# A minibinder for a Microbacterium 2'-5' RNA ligase family protein

Our target is a 2'-5' RNA ligase family protein from Microbacterium. The site is built mostly from strands and loops, where several arginines accompany valines and aromatic side chains.

Here is the target: MSTNVESWVPGLGSRKDGGVISVEVLPDAATDALARAAWQRLIDAGLPSAGRHTGESNRPHITVAVRDSPDLDKLADLADLLPLTLRLGGVLLFPRSGQAVVSWQVIVTAPLAEFHRRVAAALGPADERYAHTAPDDWTPHVTMARRVRLADLGAAVEAIDLSPHVGEVTGLRIWNATSRTVTTLR

And here is our 63-residue starting binder: MKFTREELLDYLEELFELYPNFYEEMSKEKFVSKLKSVYGDFFDKFSKQDFKDIYELYREYFI

Predicted starting complex, target first:
Amino acid sequence: MSTNVESWVPGLGSRKDGGVISVEVLPDAATDALARAAWQRLIDAGLPSAGRHTGESNRPHITVAVRDSPDLDKLADLADLLPLTLRLGGVLLFPRSGQAVVSWQVIVTAPLAEFHRRVAAALGPADERYAHTAPDDWTPHVTMARRVRLADLGAAVEAIDLSPHVGEVTGLRIWNATSRTVTTLR
Amino acid sequence: MKFTREELLDYLEELFELYPNFYEEMSKEKFVSKLKSVYGDFFDKFSKQDFKDIYELYREYFI
Repeated sequence: MSTNVESWVPGLGSRKDGGVISVEVLPDAATDALARAAWQRLIDAGLPSAGRHTGESNRPHITVAVRDSPDLDKLADLADLLPLTLRLGGVLLFPRSGQAVVSWQVIVTAPLAEFHRRVAAALGPADERYAHTAPDDWTPHVTMARRVRLADLGAAVEAIDLSPHVGEVTGLRIWNATSRTVTTLR
Repeated sequence: MKFTREELLDYLEELFELYPNFYEEMSKEKFVSKLKSVYGDFFDKFSKQDFKDIYELYREYFI
């Protein structure tokens, strides 16, 4: 068996078939609107905001799993588990390097945890780079802003002005970051 | 065609969503290699200046 994979891969300098895939669930329209309103309040306050992102695929979402070139056929039946209740809690912070990602916390209910576990099982083990989406390590959230300086956190939390909320997860989509394409499963 | 600052930040923000452990101090060469590991041939569109610009934004964001 040849082990010289890197030197004979078709298309010099290209990645292997497929790509880096993000499996995402999408909130219902009312919850989507609340998240976008918070994005806009951050912009109006002169703060970082996920709403400044110009990509056509940019919308409020919750990342469930990330994989290299997964077999996506295994996800078809899992779309039928939606809708699920979506419980959003407080503000969740991911600090790094004197700054933070500011997010709307998704509360992991038993049905949501089971959905997540089934997605992970269908896709198989993640590369260690994506371990943050593994069962028992997953901290689901809707991103509000990245690169918020610690000194601006108070202003950011005030601008976001989000309360605990109950909605639904209604959509399932695949984002292929390598090809820059969206595939809608639900 | 040149990418705007906003477009380059969009790529960086997406990268952080996909790979939150990406963040470390690194040379431009290592950074570009990591970008290509995620985005593959898509970066064939990037000029040398685009790589310089996105690297400077990366350092600005996390340093």

Every gain, loss or tie you will hear about, like every structure, is computed rather than measured. We compare each candidate with the working design, the best so far, and carry forward only changes that improve on it.

## The binder's loops and their neighboring helices

We begin with D41S, at a loop aspartate with no steady hold on the target. The variant is predicted to behave as a binder equivalent to the start. The serine only grazes target Thr178, probably too lightly to matter.

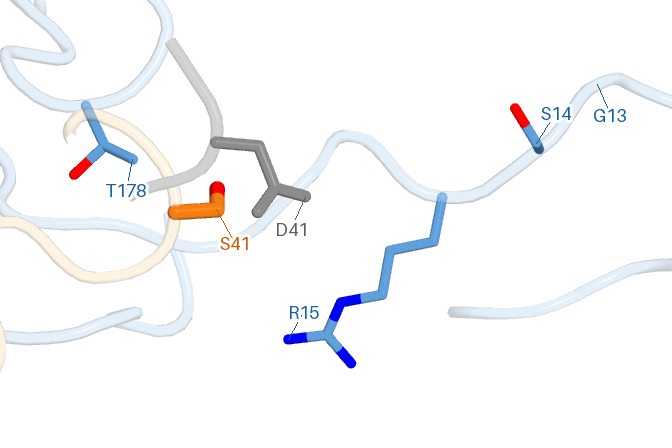
Here is D41S near target Arg15 and Thr178, with the old side chain gray, the new one orange and target residues blue. Each close-up shows one of several predicted models, with close polar atoms joined by dashes; the discussion ignores those that don't recur across predictions.

Next is P20D. This loop proline rests against target His132 and makes a backbone hydrogen bond to target Arg96. So, the variant versus the working design: they are predicted to bind the same. Aspartate keeps the His132 contact, while its backbone bonds to that of target Arg129 instead, apparently an even trade.

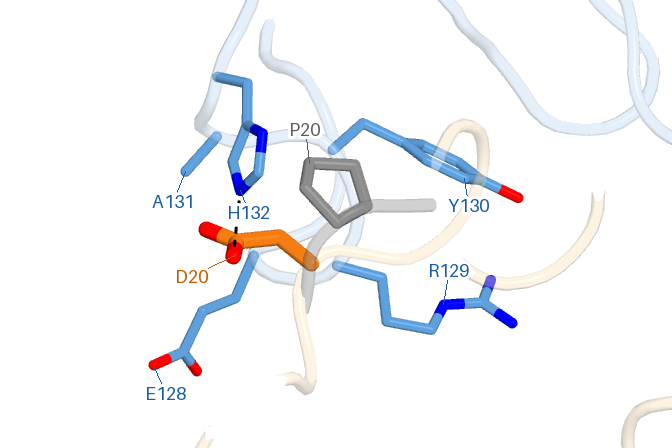
P20D is shown with target Arg129 and His132, the old binder laid onto the new pose.

P20S replaces the same proline, with the same partners. Looking at this change, the computed binding verdict is neutral. Serine touches target His132 and makes two hydrogen bonds to the target's Arg129 backbone, while binder Tyr39 loses contact with target Ala177. The gains and losses may cancel.

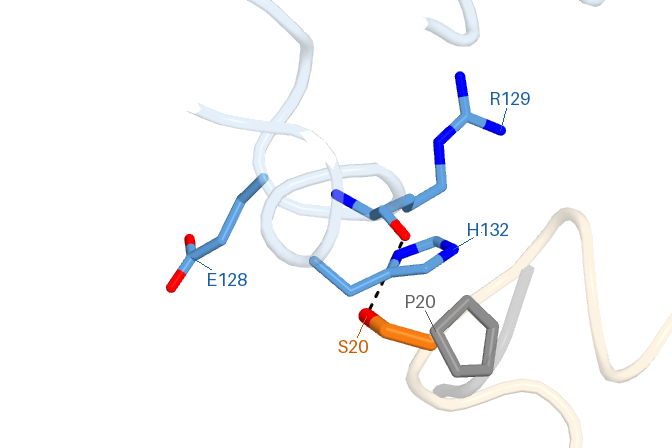
P20S appears beside target Glu128, Arg129 and His132, with the old binder overlaid.

Now we pair E14I with P20L. Besides the proline, this replaces a helix 1 glutamate that hydrogen-bonds to target Trp175 and forms a salt bridge with target Arg180. The variant is modelled as a compromised binder. No reliable pose emerges, so we cannot read new contacts. Isoleucine can make neither of glutamate's polar interactions, a plausible cause, but either change could be responsible.

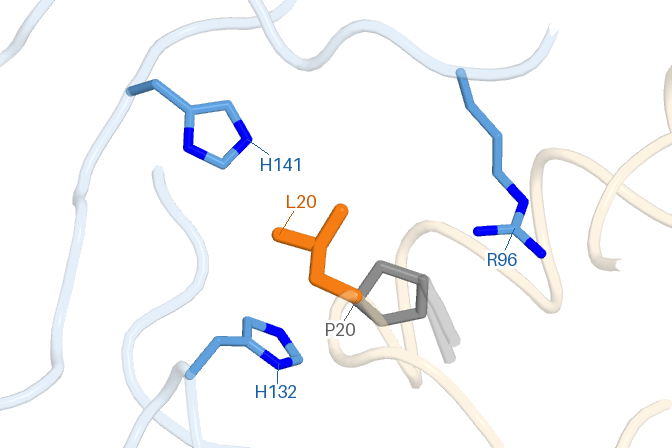
The P20L change is shown with target Arg96, His132 and His141.

F42W enlarges a loop phenylalanine that lies against target Arg180. So, this variant versus the working design: we expect them to bind alike. Tryptophan lies against the same arginine, suggesting that either ring serves. Binder Glu13 also picks up a contact with target Arg147.

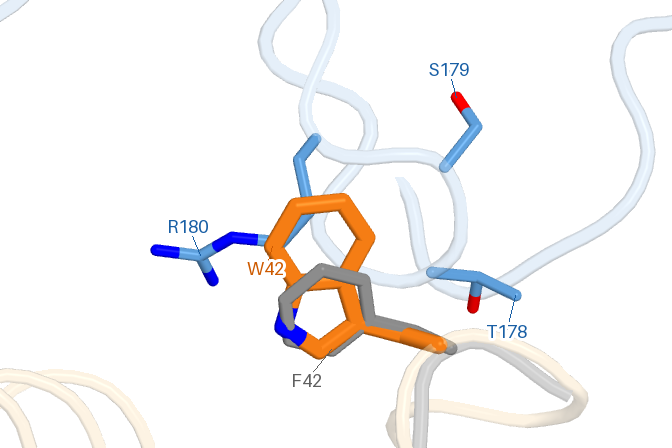
Here we see F42W with target Thr178, Ser179 and Arg180.

Q49E alters a helix 3 glutamine that has no lasting target contact. Here the predicted verdict is neutral. Binder Glu13 again reaches target Arg147, but the new glutamate finds no partner, presumably because it sits too far away.

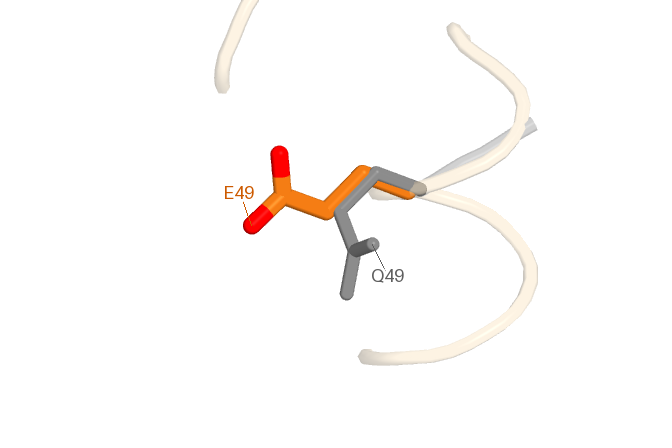
Q49E is shown with the old binder overlaid and no target residue near enough to draw.

## Helix 1 and the loop after helix 2

E13D shortens a helix 1 glutamate that leans on target Arg146. The variant is predicted to behave as a greatly improved binder, and it becomes our working design. Aspartate touches both target Arg146 and Arg147 and forms a salt bridge with the latter, which binder Phe62 now contacts too. Notice that the charge is unchanged, so the likely benefit is placing it better.

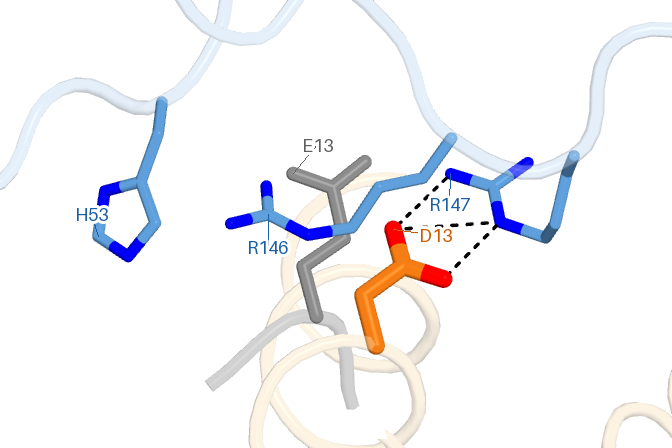
E13D is drawn with target His53, Arg146 and Arg147.

G40Y puts a ring on a loop glycine that just brushes target Thr178. So, G40Y versus the new working design: they bind the same in the prediction, and glycine stays. Tyrosine settles against Thr178, but that contact alone seems to add little.

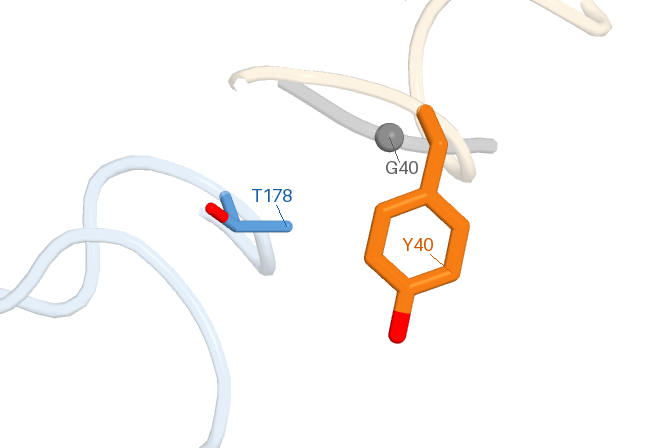
This view shows G40Y beside target Thr178.

Now take E14M with Y39S. The glutamate holds target Trp175 and Arg180, and the loop tyrosine sits against target Ala177. Looking at this pair, the computed verdict is strongly unfavorable. The binder cannot be placed with confidence. Losing both a charge and a ring may remove two supports, though we cannot separate their costs.

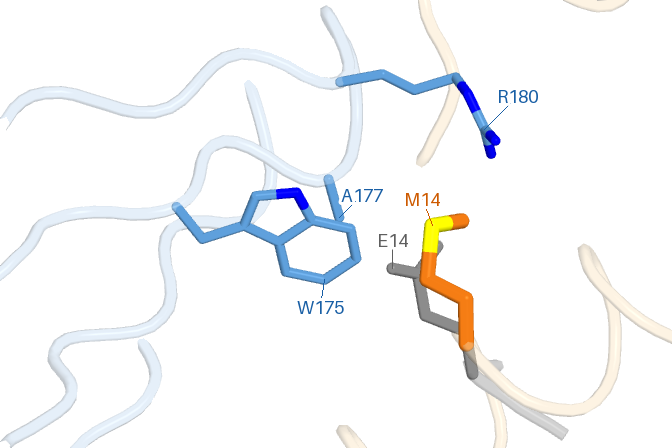
The E14M change appears with target Trp175, Ala177 and Arg180.

## The end of helix 1 and the adjoining loop

N21D gives a charge to a loop position with no steady target partner. The variant is predicted to behave as a poorer binder, even though aspartate forms a salt bridge with target Arg129. Around it, binder Tyr19 moves from target Arg129 to Val20, binder Pro20 moves from target His132 to Arg129, and binder Glu17 loses its backbone hydrogen bond to His132. That rearrangement may cost more than the bridge earns.

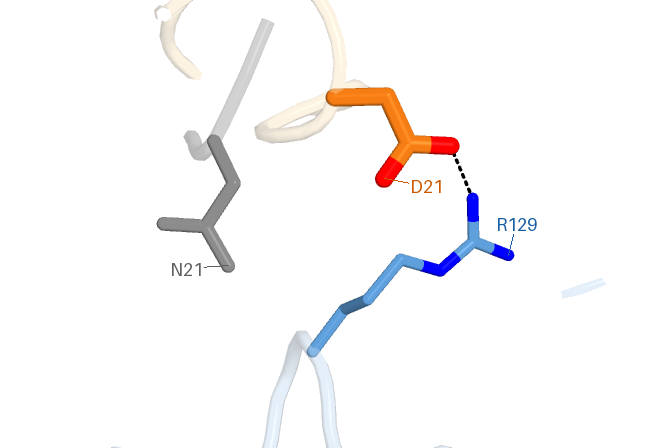
N21D is shown with target Arg129, the old binder laid onto the new pose.

L18Y replaces a helix 1 leucine that touches target Val66. So, this candidate versus the working design: their modelled binding is about equal. Tyrosine spreads across target Val20, Ser22, Val66 and Tyr130, and the contacts do not explain why this brings no gain.

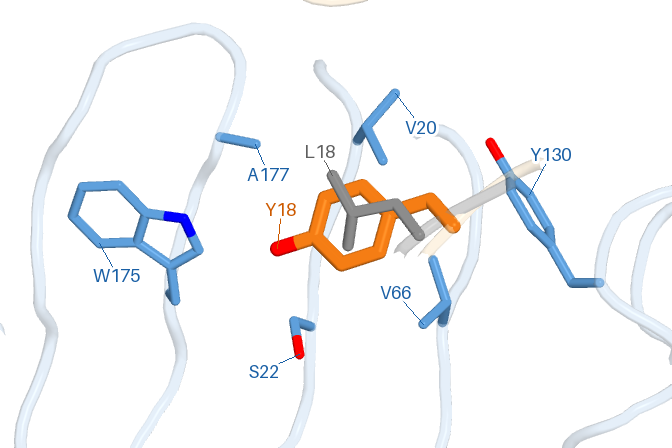
L18Y sits among target Val20, Ser22, Val66 and Tyr130.

Next, Y19S comes with P20S. In the working design, the loop tyrosine contacts target Arg129 and the proline contacts target His132. For this pair, the predicted verdict is favorable, and we carry both forward. Binder Ser19 meets target Tyr130, while binder Ser20 rests on target Arg129 and hydrogen-bonds to its backbone through both backbone and side chain.

Elsewhere, binder Asp10 gains a salt bridge with target Arg147 as binder Tyr61 leaves it. Binder Asn21 reaches target Arg129, and binder Phe62 makes a backbone hydrogen bond to target Ser97. The serines may let the loop settle more closely. Recall, though, that P20S alone was neutral in the starting design, so we credit the pair.

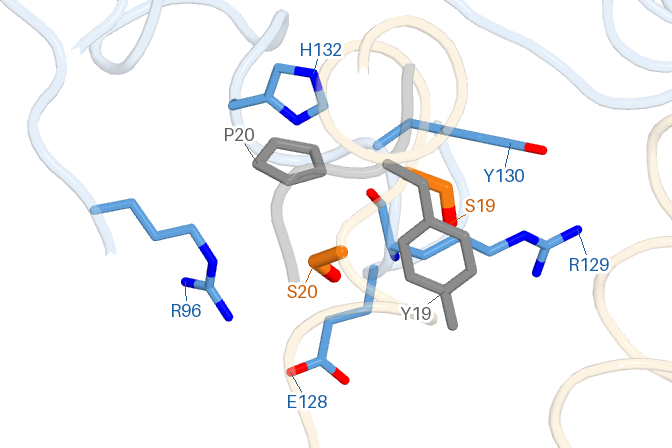
Y19S and P20S are drawn with target Arg96, Arg129, Tyr130 and His132.

E14L with S19T changes the glutamate bound to target Trp175 and Arg180, and the serine touching target Tyr130. This variant is modelled as a severely compromised binder. Threonine keeps the Tyr130 contact and leucine still touches Trp175, but the glutamate's hydrogen bond and salt bridge are gone. The pose shifts: binder Ser20 meets target His132, and binder Ser37 hydrogen-bonds to target Arg129 as binder Asn21 lets go. The missing glutamate is the likelier cause, although threonine may contribute.

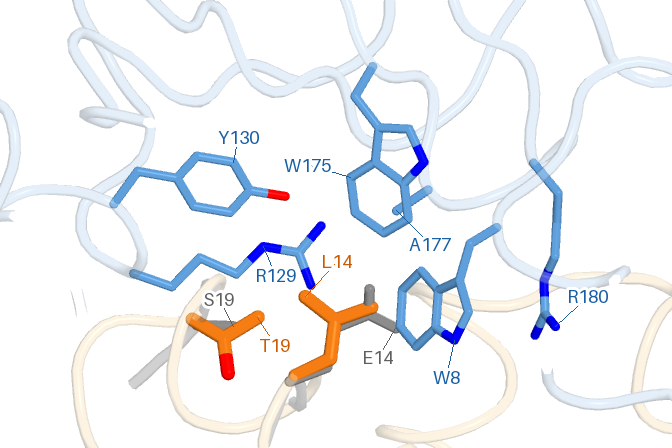
E14L and S19T appear with target Tyr130, Trp175 and Arg180.

## The loops facing target Arg129 and Thr178

Consider S20Q with Y39F. The serine bonds to the backbone of target Arg129, and the tyrosine rests on target Ala177. So, the variant versus the working design: it is predicted to bind more weakly. In a shifted pose, glutamine touches target His132 and gives up the Arg129 bonds, while phenylalanine only skims target Ala177, Thr178 and Arg180. Binder Phe62 also loses its bond to target Ser97. A looser fit at either loop could account for this.

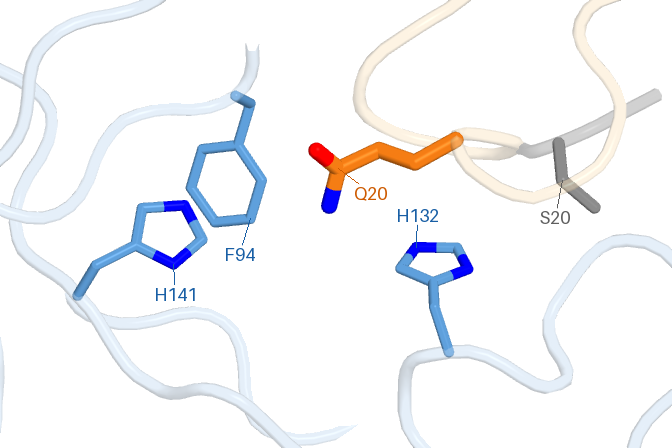
S20Q is shown near target Phe94, His132 and His141, with the old binder overlaid.

Now we apply G40Y to the design carrying both serines, where the glycine still only grazes target Thr178. Looking at G40Y here, the computed verdict is favorable, and we keep it. Tyrosine contacts target Thr178 and Gly19 and hydrogen-bonds to the Gly19 backbone, while binder Asp41 gains contacts with target Thr178 and Ser179. The same change was neutral earlier, so the serines may seat the binder in a way that brings Gly19 within reach.

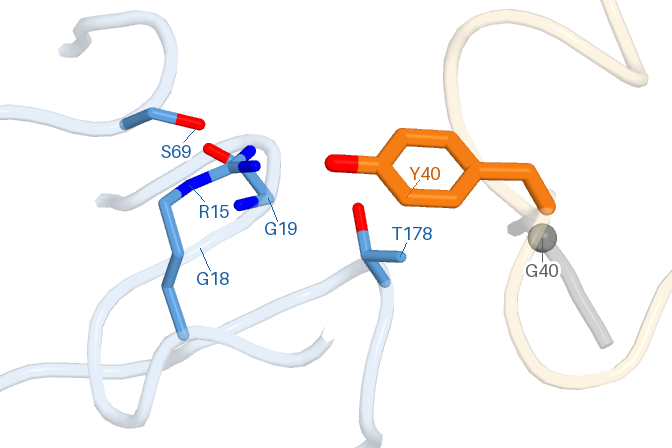
G40Y is drawn with target Gly18, Gly19 and Thr178.

## What this target wants

The best design overall carries E13D, Y19S, P20S and G40Y, and is predicted to bind far better than the start, with a confidently modelled interface.

Its sequence is: MKFTREELLDYLDELFELSSNFYEEMSKEKFVSKLKSVYYDFFDKFSKQDFKDIYELYREYFI

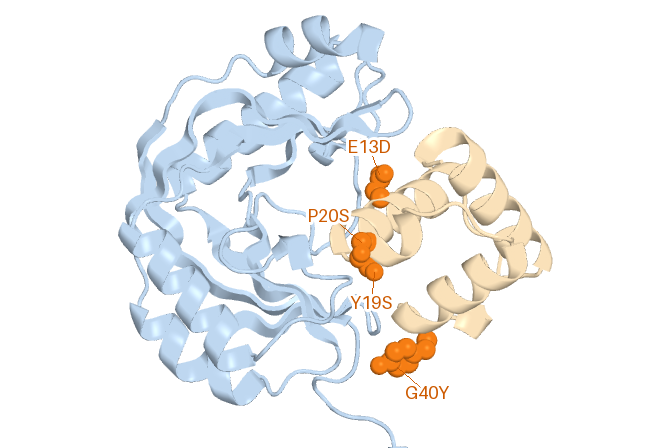
The whole complex shows the target in pale blue, the binder in pale orange, and side chains that differ from the start as orange spheres.

The predictions favor an acidic face on binder helix 1: Asp10 and Asp13 for target Arg147, Glu17 for target Arg146, and Glu14 for target Trp175 and Arg180. Length matters as well as charge, with the shorter aspartate strongly preferred at position 13.

In the binder's loops, they favor serines together at 19 and 20, facing target Tyr130 and Arg129, and, in that setting, tyrosine at 40 reaching the target's backbone. Binder Leu18, Val38 and Tyr39 supply packing against small nonpolar target side chains, and either phenylalanine or tryptophan at 42 suits target Arg180.

They argue against hydrophobic replacements for binder Glu14, since every such candidate fares worse, though each carries a second change. They also disfavor N21D and the S20Q and Y39F pair. A new contact here seems worth having only when the surrounding interface can accommodate it.